# Side-chain changes in a minibinder for methylated-DNA--protein-cysteine methyltransferase

This site on methylated-DNA--protein-cysteine methyltransferase, a DNA repair protein, mixes nonpolar patches with positive charges, amides and exposed backbone. A binder has to cover the greasy surface without leaving polar groups buried and unpaired. All structures and binding effects described here were computed, and none was tested by experiment.

Target sequence: MKNAFYYETKIGKLGIVENGVGITHIYFGEVIPKDINLVETPLLKKASEQLKEYFDGKRKTFDLPLIPQGTDFQQSVWRSLQEIPYGKTCTYKEVAICVGNEKASRAVGMANNRNPIPIFIPCHRVIGASGKLVGYAGGIGIKEKLLEIESVTILSN

Starting binder sequence: SKRKKELKKELKEKFLKKLREGVSENARELYEELFGKSEEEIKKGIDDIEDDDDLELILEYVESQ

Predicted structure:
Amino acid sequence: MKNAFYYETKIGKLGIVENGVGITHIYFGEVIPKDINLVETPLLKKASEQLKEYFDGKRKTFDLPLIPQGTDFQQSVWRSLQEIPYGKTCTYKEVAICVGNEKASRAVGMANNRNPIPIFIPCHRVIGASGKLVGYAGGIGIKEKLLEIESVTILSN
Amino acid sequence: SKRKKELKKELKEKFLKKLREGVSENARELYEELFGKSEEEIKKGIDDIEDDDDLELILEYVESQ
């Protein structure tokens, strides 16, 4: 059974979804599918508490079961993202090297953008080769705020 | 390979069609970073992709937009 709840945060309203085993989705805004129970489970409460600590600058890593669904390649990208330390960034090419195919940076970019659990799987830590911020499910403004929380210096155009 | 050529042809057609119809700002920004801004840059970027699985993933992404 899937359960979800909404949380107000520094970056706006977030919906968090879990399936009884782990976290499956984060949505930016009030867009959770109608067939999901809107109830705060113990897991969602734990996720929200860790998220609050992160936004307060007091947490650098998450201790939550994450169950993202996707292809084998997407899974390999999302696992590699979780290795990017708090306050650090990687380029799309660096992630491609990490997943074992340095020529796959374009596919990595697409997989990174399809990350179903942003923040907990840190897709915001992947940047363009020039140091520019590009593409983010919640918009570039949210990506900027997340990196600012982590004290990352961001290059402008 | 014949399969790779077919995937590249399909991706170019669908990619450019989506751009002409209009895409979200998120999709446009990502496409520009990874492939470039002009139609000629995008075609070259697609031609440079070596892995069939990467081509298929990118095609799936474009189709979902």

The 65-residue starting binder served as the first lead and faced the target mainly through helices 2 and 4. Below, all residues numbered above 65 belong to the target, and the rest to the binder.

1. Changing aspartate 53 to glutamate left predicted affinity about the same. Neither side chain at this helix 4 position kept steady contact with the target, although binder Asn26 lost its contact with target Gly135. The starting design remained the current lead.

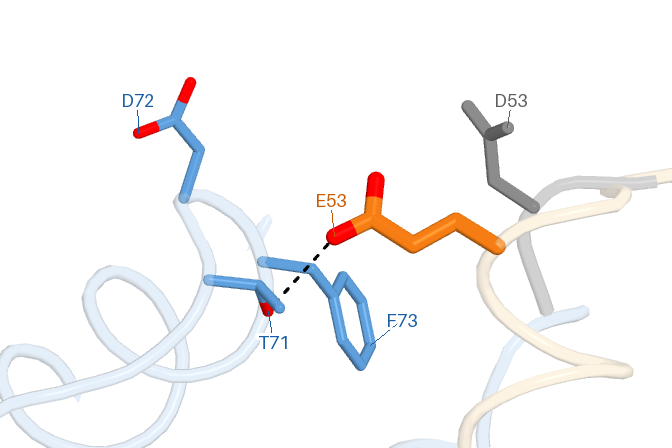
Aspartate 53 (gray) to glutamate (orange), with target Thr71, Asp72 and Phe73 in blue. Each close-up shows one of several predicted models, with close polar atoms joined by dashes; the discussion ignores those that don't recur across predictions.

2. Changing leucine 30 to arginine gave a far poorer predicted binder. Leu30, in helix 2, had rested against target Asn113, whereas the arginine candidate could not be placed reliably. A long, charged side chain probably suited this spot badly.

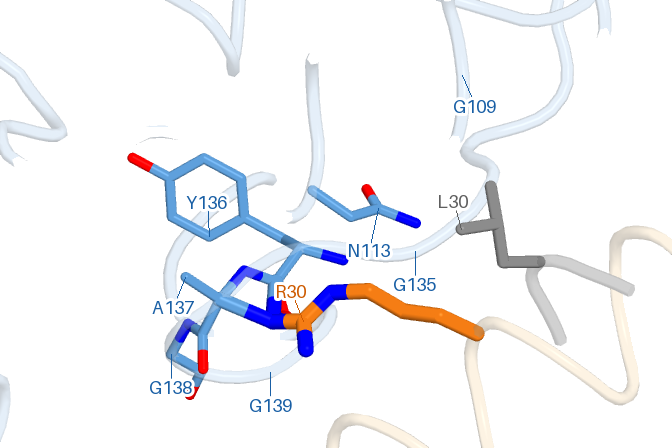
Leucine 30 to arginine, with target Gly109, Asn113 and Tyr136.

3. A candidate combining leucine 34 to asparagine with leucine 57 to valine ranked level with the current lead and was not kept. Asn34 retained the backbone hydrogen bond to target Arg106 but lost Tyr92 and Gly109, while Val57 lost Gln74. New contacts, including a hydrogen bond from binder Glu29 to the Gly135 backbone, may have compensated.

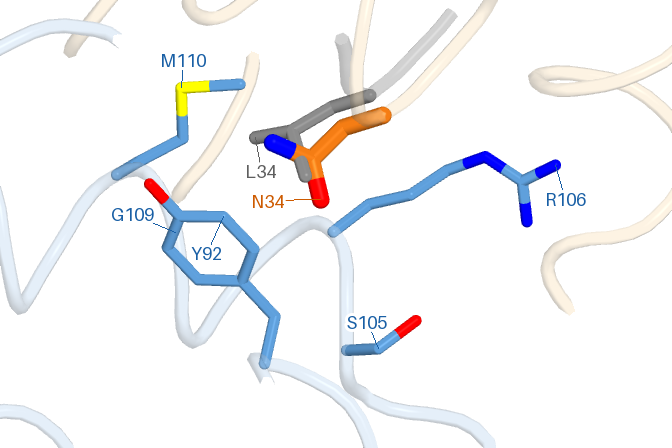
Leucine 34 to asparagine, with target Tyr92, Arg106 and Gly109.

4. Changing aspartate 48 to glutamate together with aspartate 53 to glutamate brought a predicted gain. Asp48, in helix 3, had only grazed target Arg106, but Glu48, one methylene longer, formed a salt bridge with it. Glu53 made no steady contact and had been neutral alone, so the bridge was the likely cause. Both changes were carried forward.

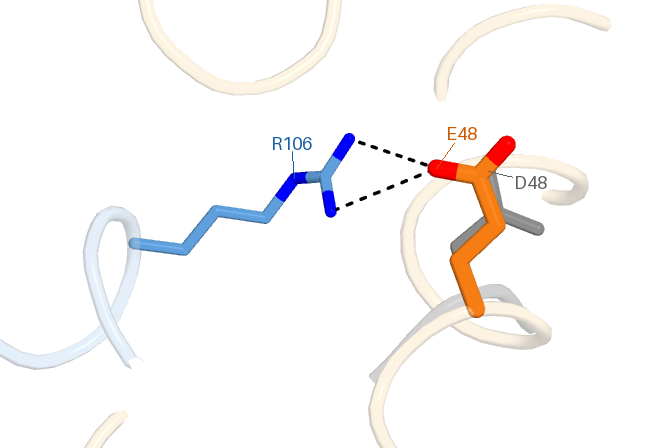
Aspartate 48 to glutamate, with target Arg106.

5. With leucine 30 changed to glutamate, predicted affinity fell sharply. In the current lead, Leu30 nestled among target Tyr92, Gly109, Met110 and Asn113, while the candidate had no dependable binding arrangement. Both charges had now fared badly here, suggesting a cost for withdrawing them from water.

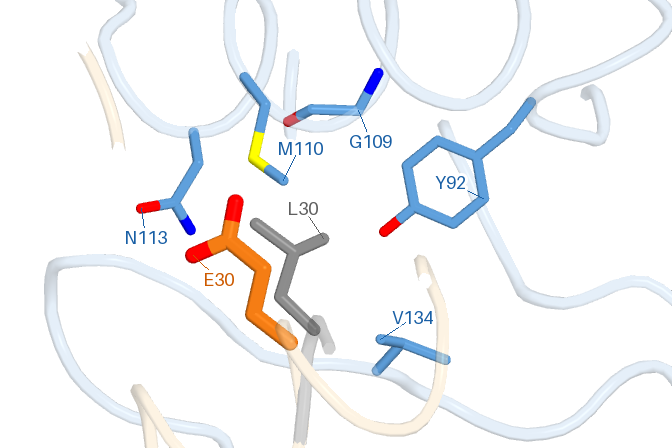
Leucine 30 to glutamate, overlaid on the earlier design's pose, with target Tyr92, Met110 and Asn113.

6. Changing leucine 34 to tyrosine was predicted to be very harmful. The helix 2 leucine had lain against target Tyr92, Arg106 and Gly109. With tyrosine, the binder's placement became uncertain, perhaps because this patch could not accommodate a ring tipped with a hydroxyl.

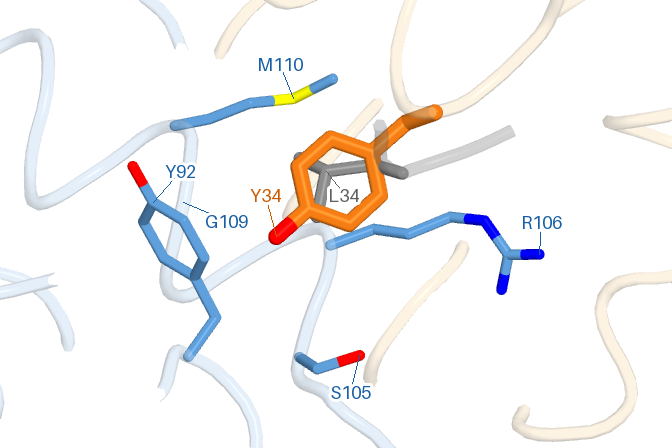
Leucine 34 to tyrosine, with target Tyr92, Arg106 and Gly109.

7. Changing tyrosine 31 to isoleucine was predicted to be harmless, but was not adopted. This helix 2 position lost contact with target Met110, and binder Asn26 lost its hydrogen bond to Asn113, while Leu57 regained Gln74. The ring's contact with methionine therefore seemed dispensable.

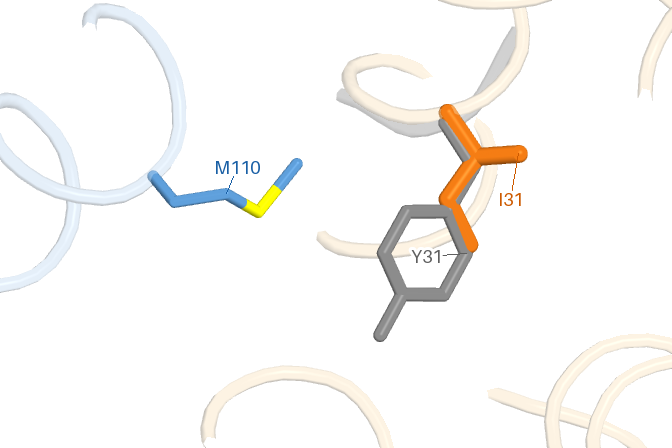
Tyrosine 31 to isoleucine, with target Met110.

8. The candidate pairing glycine 45 to aspartate with glutamate 50 to aspartate ranked far worse. Gly45, in helix 3, had brushed target Arg106, and the loop residue Glu50 had formed a salt bridge with Lys103. No trustworthy complex emerged, and this pair alone could not show which change was responsible.

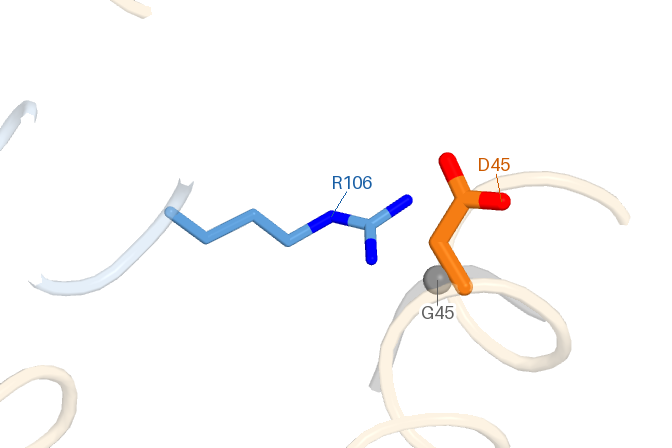
Glycine 45 to aspartate in the paired candidate, overlaid on the earlier design's pose, with target Arg106.

9. Changing glycine 45 to aspartate alone caused a large predicted loss, again leaving the binder's position unresolved. This change was thus enough to do the damage, despite offering a negative charge near target Arg106. Glycine may have left space that aspartate crowded.

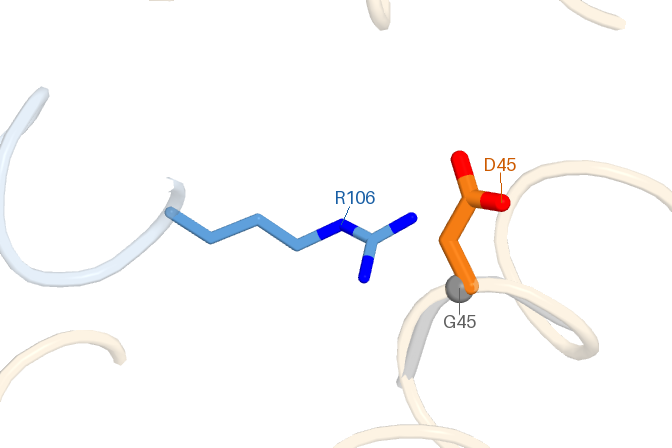
Glycine 45 to aspartate, overlaid on the earlier design's pose, with target Arg106.

10. Changing glutamate 33 to tyrosine made a poorer predicted binder. Both helix 2 residues touched target Tyr92, Gly128 and Val134 and hydrogen-bonded to the Ala129 backbone. Although contacts appeared elsewhere, neighboring Leu34 lost Tyr92 and Gly109, and Asn26 lost its bond to Asn113, suggesting that the ring disturbed the seating of the helix.

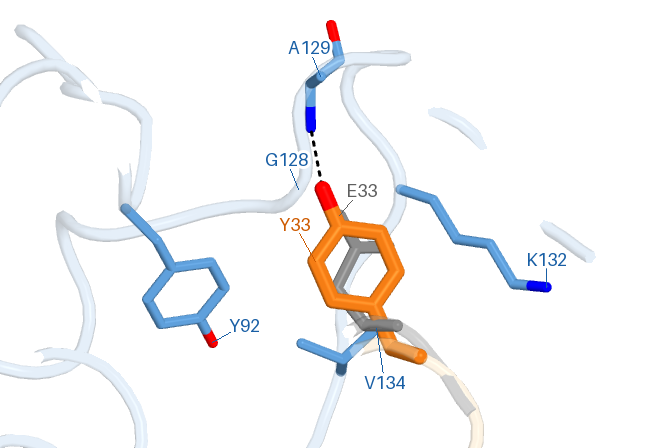
Glutamate 33 to tyrosine, with target Tyr92, Gly128, Ala129 and Val134.

11. When aspartate 51 was changed to glutamate, predicted affinity rose, and this candidate became the current lead. The loop residue kept its charge and only skimmed target Asn101 before and after, so the contacts did not explain the gain.

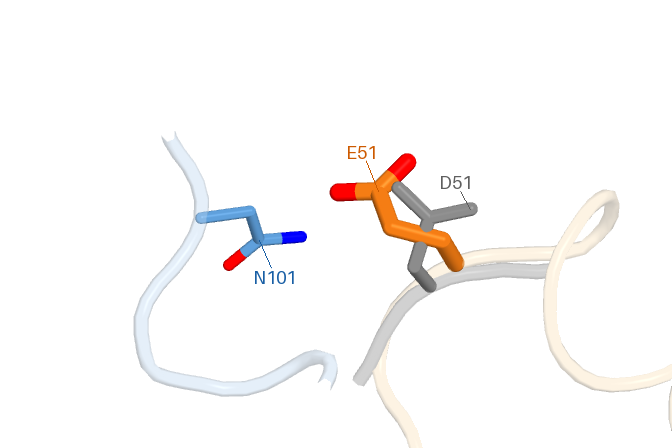
Aspartate 51 to glutamate, with target Asn101.

12. The change of leucine 57 to tyrosine ranked worse. On helix 4, tyrosine preserved leucine's contacts with target Phe73, Gln74, Ala107 and Met110 and added hydrogen bonds to Gln74 and the Ala111 backbone. These contacts did not account for the loss, though new hydrogen bonds do not always repay the cost of displacing water.

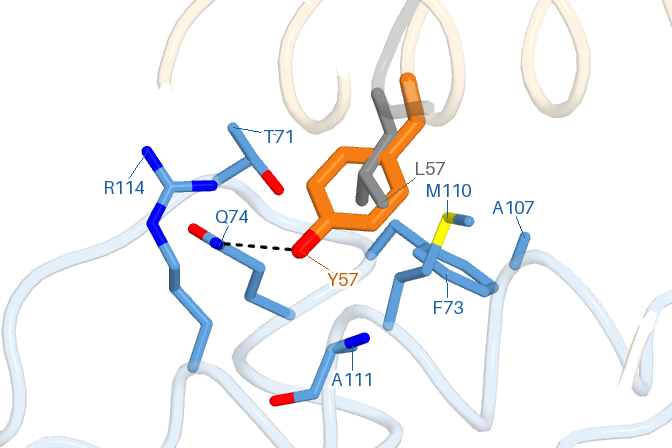
Leucine 57 to tyrosine, with target Phe73, Gln74, Met110 and Ala111.

13. Changing leucine 34 to phenylalanine made little difference to predicted affinity, and the current lead stood. The ring kept leucine's partners and reached target Ser105, but binder Glu33 lost Tyr92, Gly128 and its bond to Ala129. Since phenylalanine was tolerated, tyrosine's earlier problem probably lay in its projecting hydroxyl.

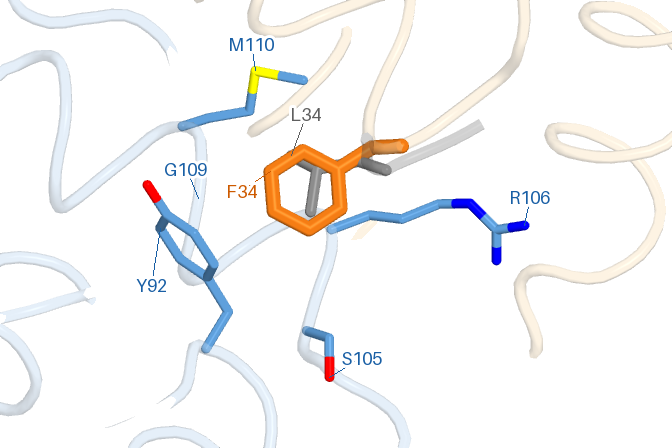
Leucine 34 to phenylalanine, with target Tyr92, Ser105 and Arg106.

14. Changing leucine 30 to phenylalanine produced a large predicted loss. The ring gave up target Asn113 and reached Val134 and Gly135, while binder Asn26 lost its hydrogen bonds to Asn113 and the Tyr136 backbone. Taken with the charged variants, this suggested that position 30 needed both nonpolar character and modest size.

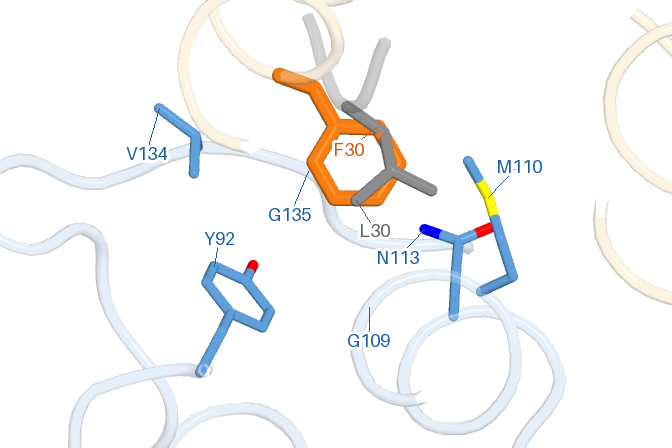
Leucine 30 to phenylalanine, with target Tyr92, Asn113, Val134 and Gly135.

15. Together, glutamate 29 to asparagine and glutamate 50 to phenylalanine gave a much poorer predicted binder. The shorter Asn29, in helix 2, lost the hydrogen bond to the target Gly135 backbone, and Phe50 could not maintain the Lys103 salt bridge. Binder Ser64 also lost its bond to Arg114. Neither change was tried alone, so their shares remained unknown.

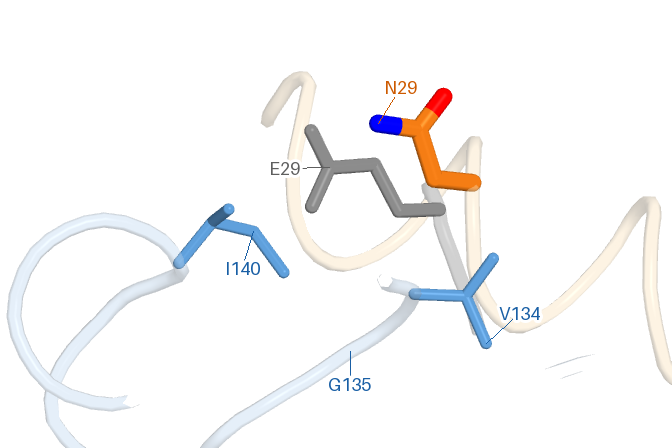
Glutamate 29 to asparagine, with target Val134, Gly135 and Ile140.

16. Changing tyrosine 31 to tryptophan was predicted to be harmful. The larger ring scarcely met target Met110, binder Leu30 lost Gly109 and Met110, and Asn26 lost its bond to Asn113. Isoleucine had shed several of these contacts without penalty, so bulk that pulled Leu30 off Met110 was a possible explanation.

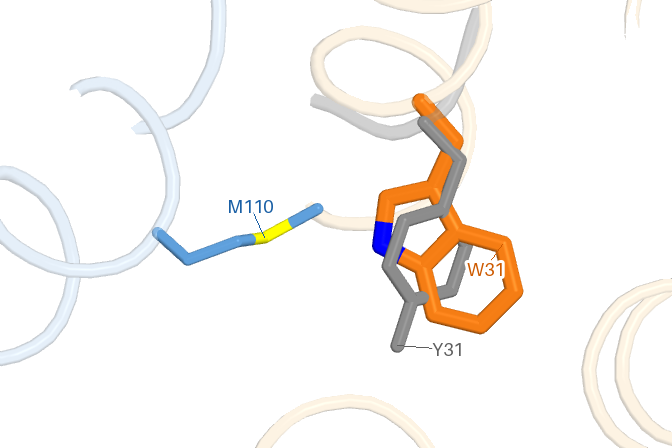
Tyrosine 31 to tryptophan, with target Met110.

17. Changing aspartate 54 to tyrosine gave a better predicted binder, which became the current lead. Asp54, in helix 4, had touched only target Ala107. Tyrosine also covered Phe73 and Ala104 and hydrogen-bonded to Asn101, which gained a bond from binder Glu51 too. This match of ring and hydroxyl to a mixed patch apparently outweighed losing the bridge from Glu50 to Lys103 and Leu30's contact with Met110.

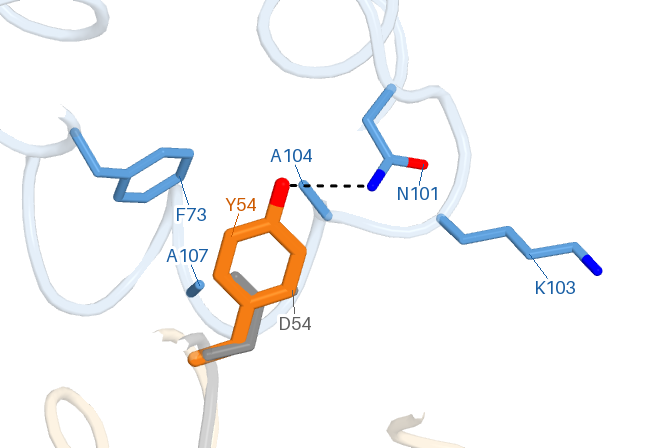
Aspartate 54 to tyrosine, with target Phe73, Asn101, Ala104 and Ala107.

18. With asparagine 26 changed to leucine, predicted affinity fell steeply. Asn26, in helix 2, had hydrogen-bonded to the target Tyr136 backbone, and the candidate found no convincing fit. Leucine is similar in size but lacks the amide, so the lost polar pairing probably mattered.

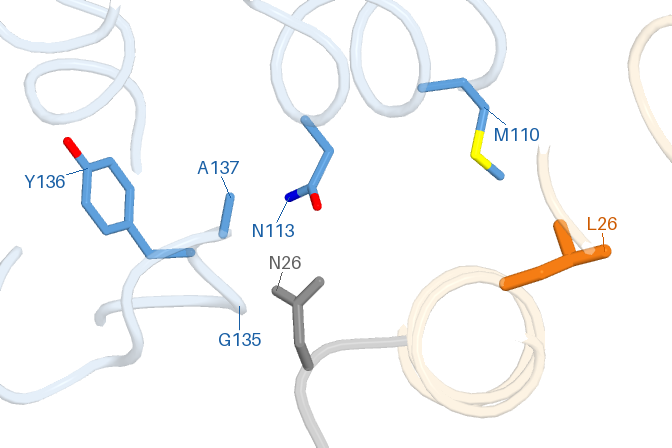
Asparagine 26 to leucine, overlaid on the earlier design's pose, with target Asn113, Gly135 and Tyr136.

19. The change of glutamate 51 to glutamine ranked far worse. Glu51 had hydrogen-bonded to target Asn101, whereas the new complex was too uncertain to interpret. Glutamine can also form hydrogen bonds, which suggested a role for the negative charge.

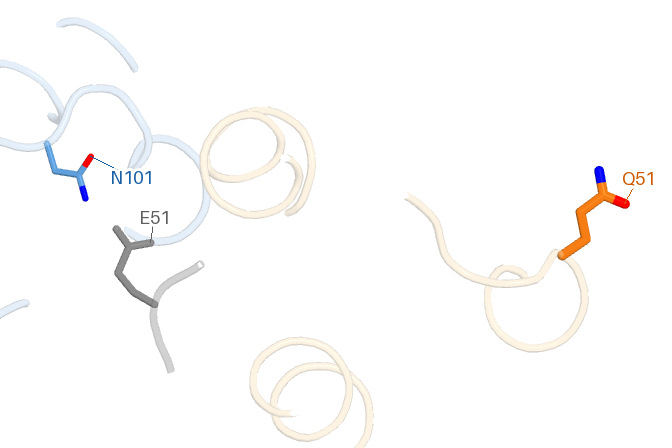
Glutamate 51 to glutamine, overlaid on the earlier design's pose, with target Asn101.

Candidate 17 was the best overall and a far better predicted binder than the start, with a confidently modeled interface. It carried aspartates 48, 51 and 53 changed to glutamate, and aspartate 54 to tyrosine.

Final binder sequence: SKRKKELKKELKEKFLKKLREGVSENARELYEELFGKSEEEIKKGIDEIEEDEYLELILEYVESQ

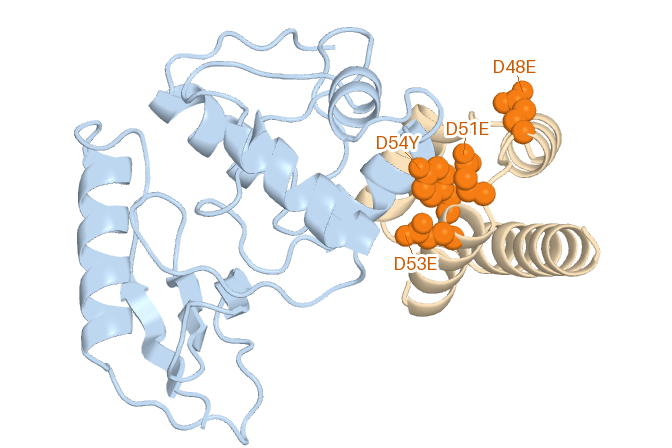
The final complex, with the target in pale blue, the binder in pale orange and side chains that differ from the start as orange spheres.

For this target, the predictions favored a nonpolar center with polar partners around it. Binder Leu30 and Leu34 covered the surface near target Tyr92, while Leu57, Ile58 and Tyr61 gathered around Met110, although the last two were never varied. Around them, the preferred residues were asparagine at 26 for the Tyr136 backbone, glutamate at 33 near Ala129, glutamate at 48 to reach Arg106, glutamate at 51 near Asn101, and tyrosine at 54 spanning Phe73 and Asn101.

The predictions disfavored charge or an aromatic ring at binder position 30, aspartate in place of Gly45, leucine at 26, glutamine at 51, tryptophan at 31, and tyrosine at 33, 34 or 57. They favored extra size only at particular positions, and added contacts alone did not ensure a better rank.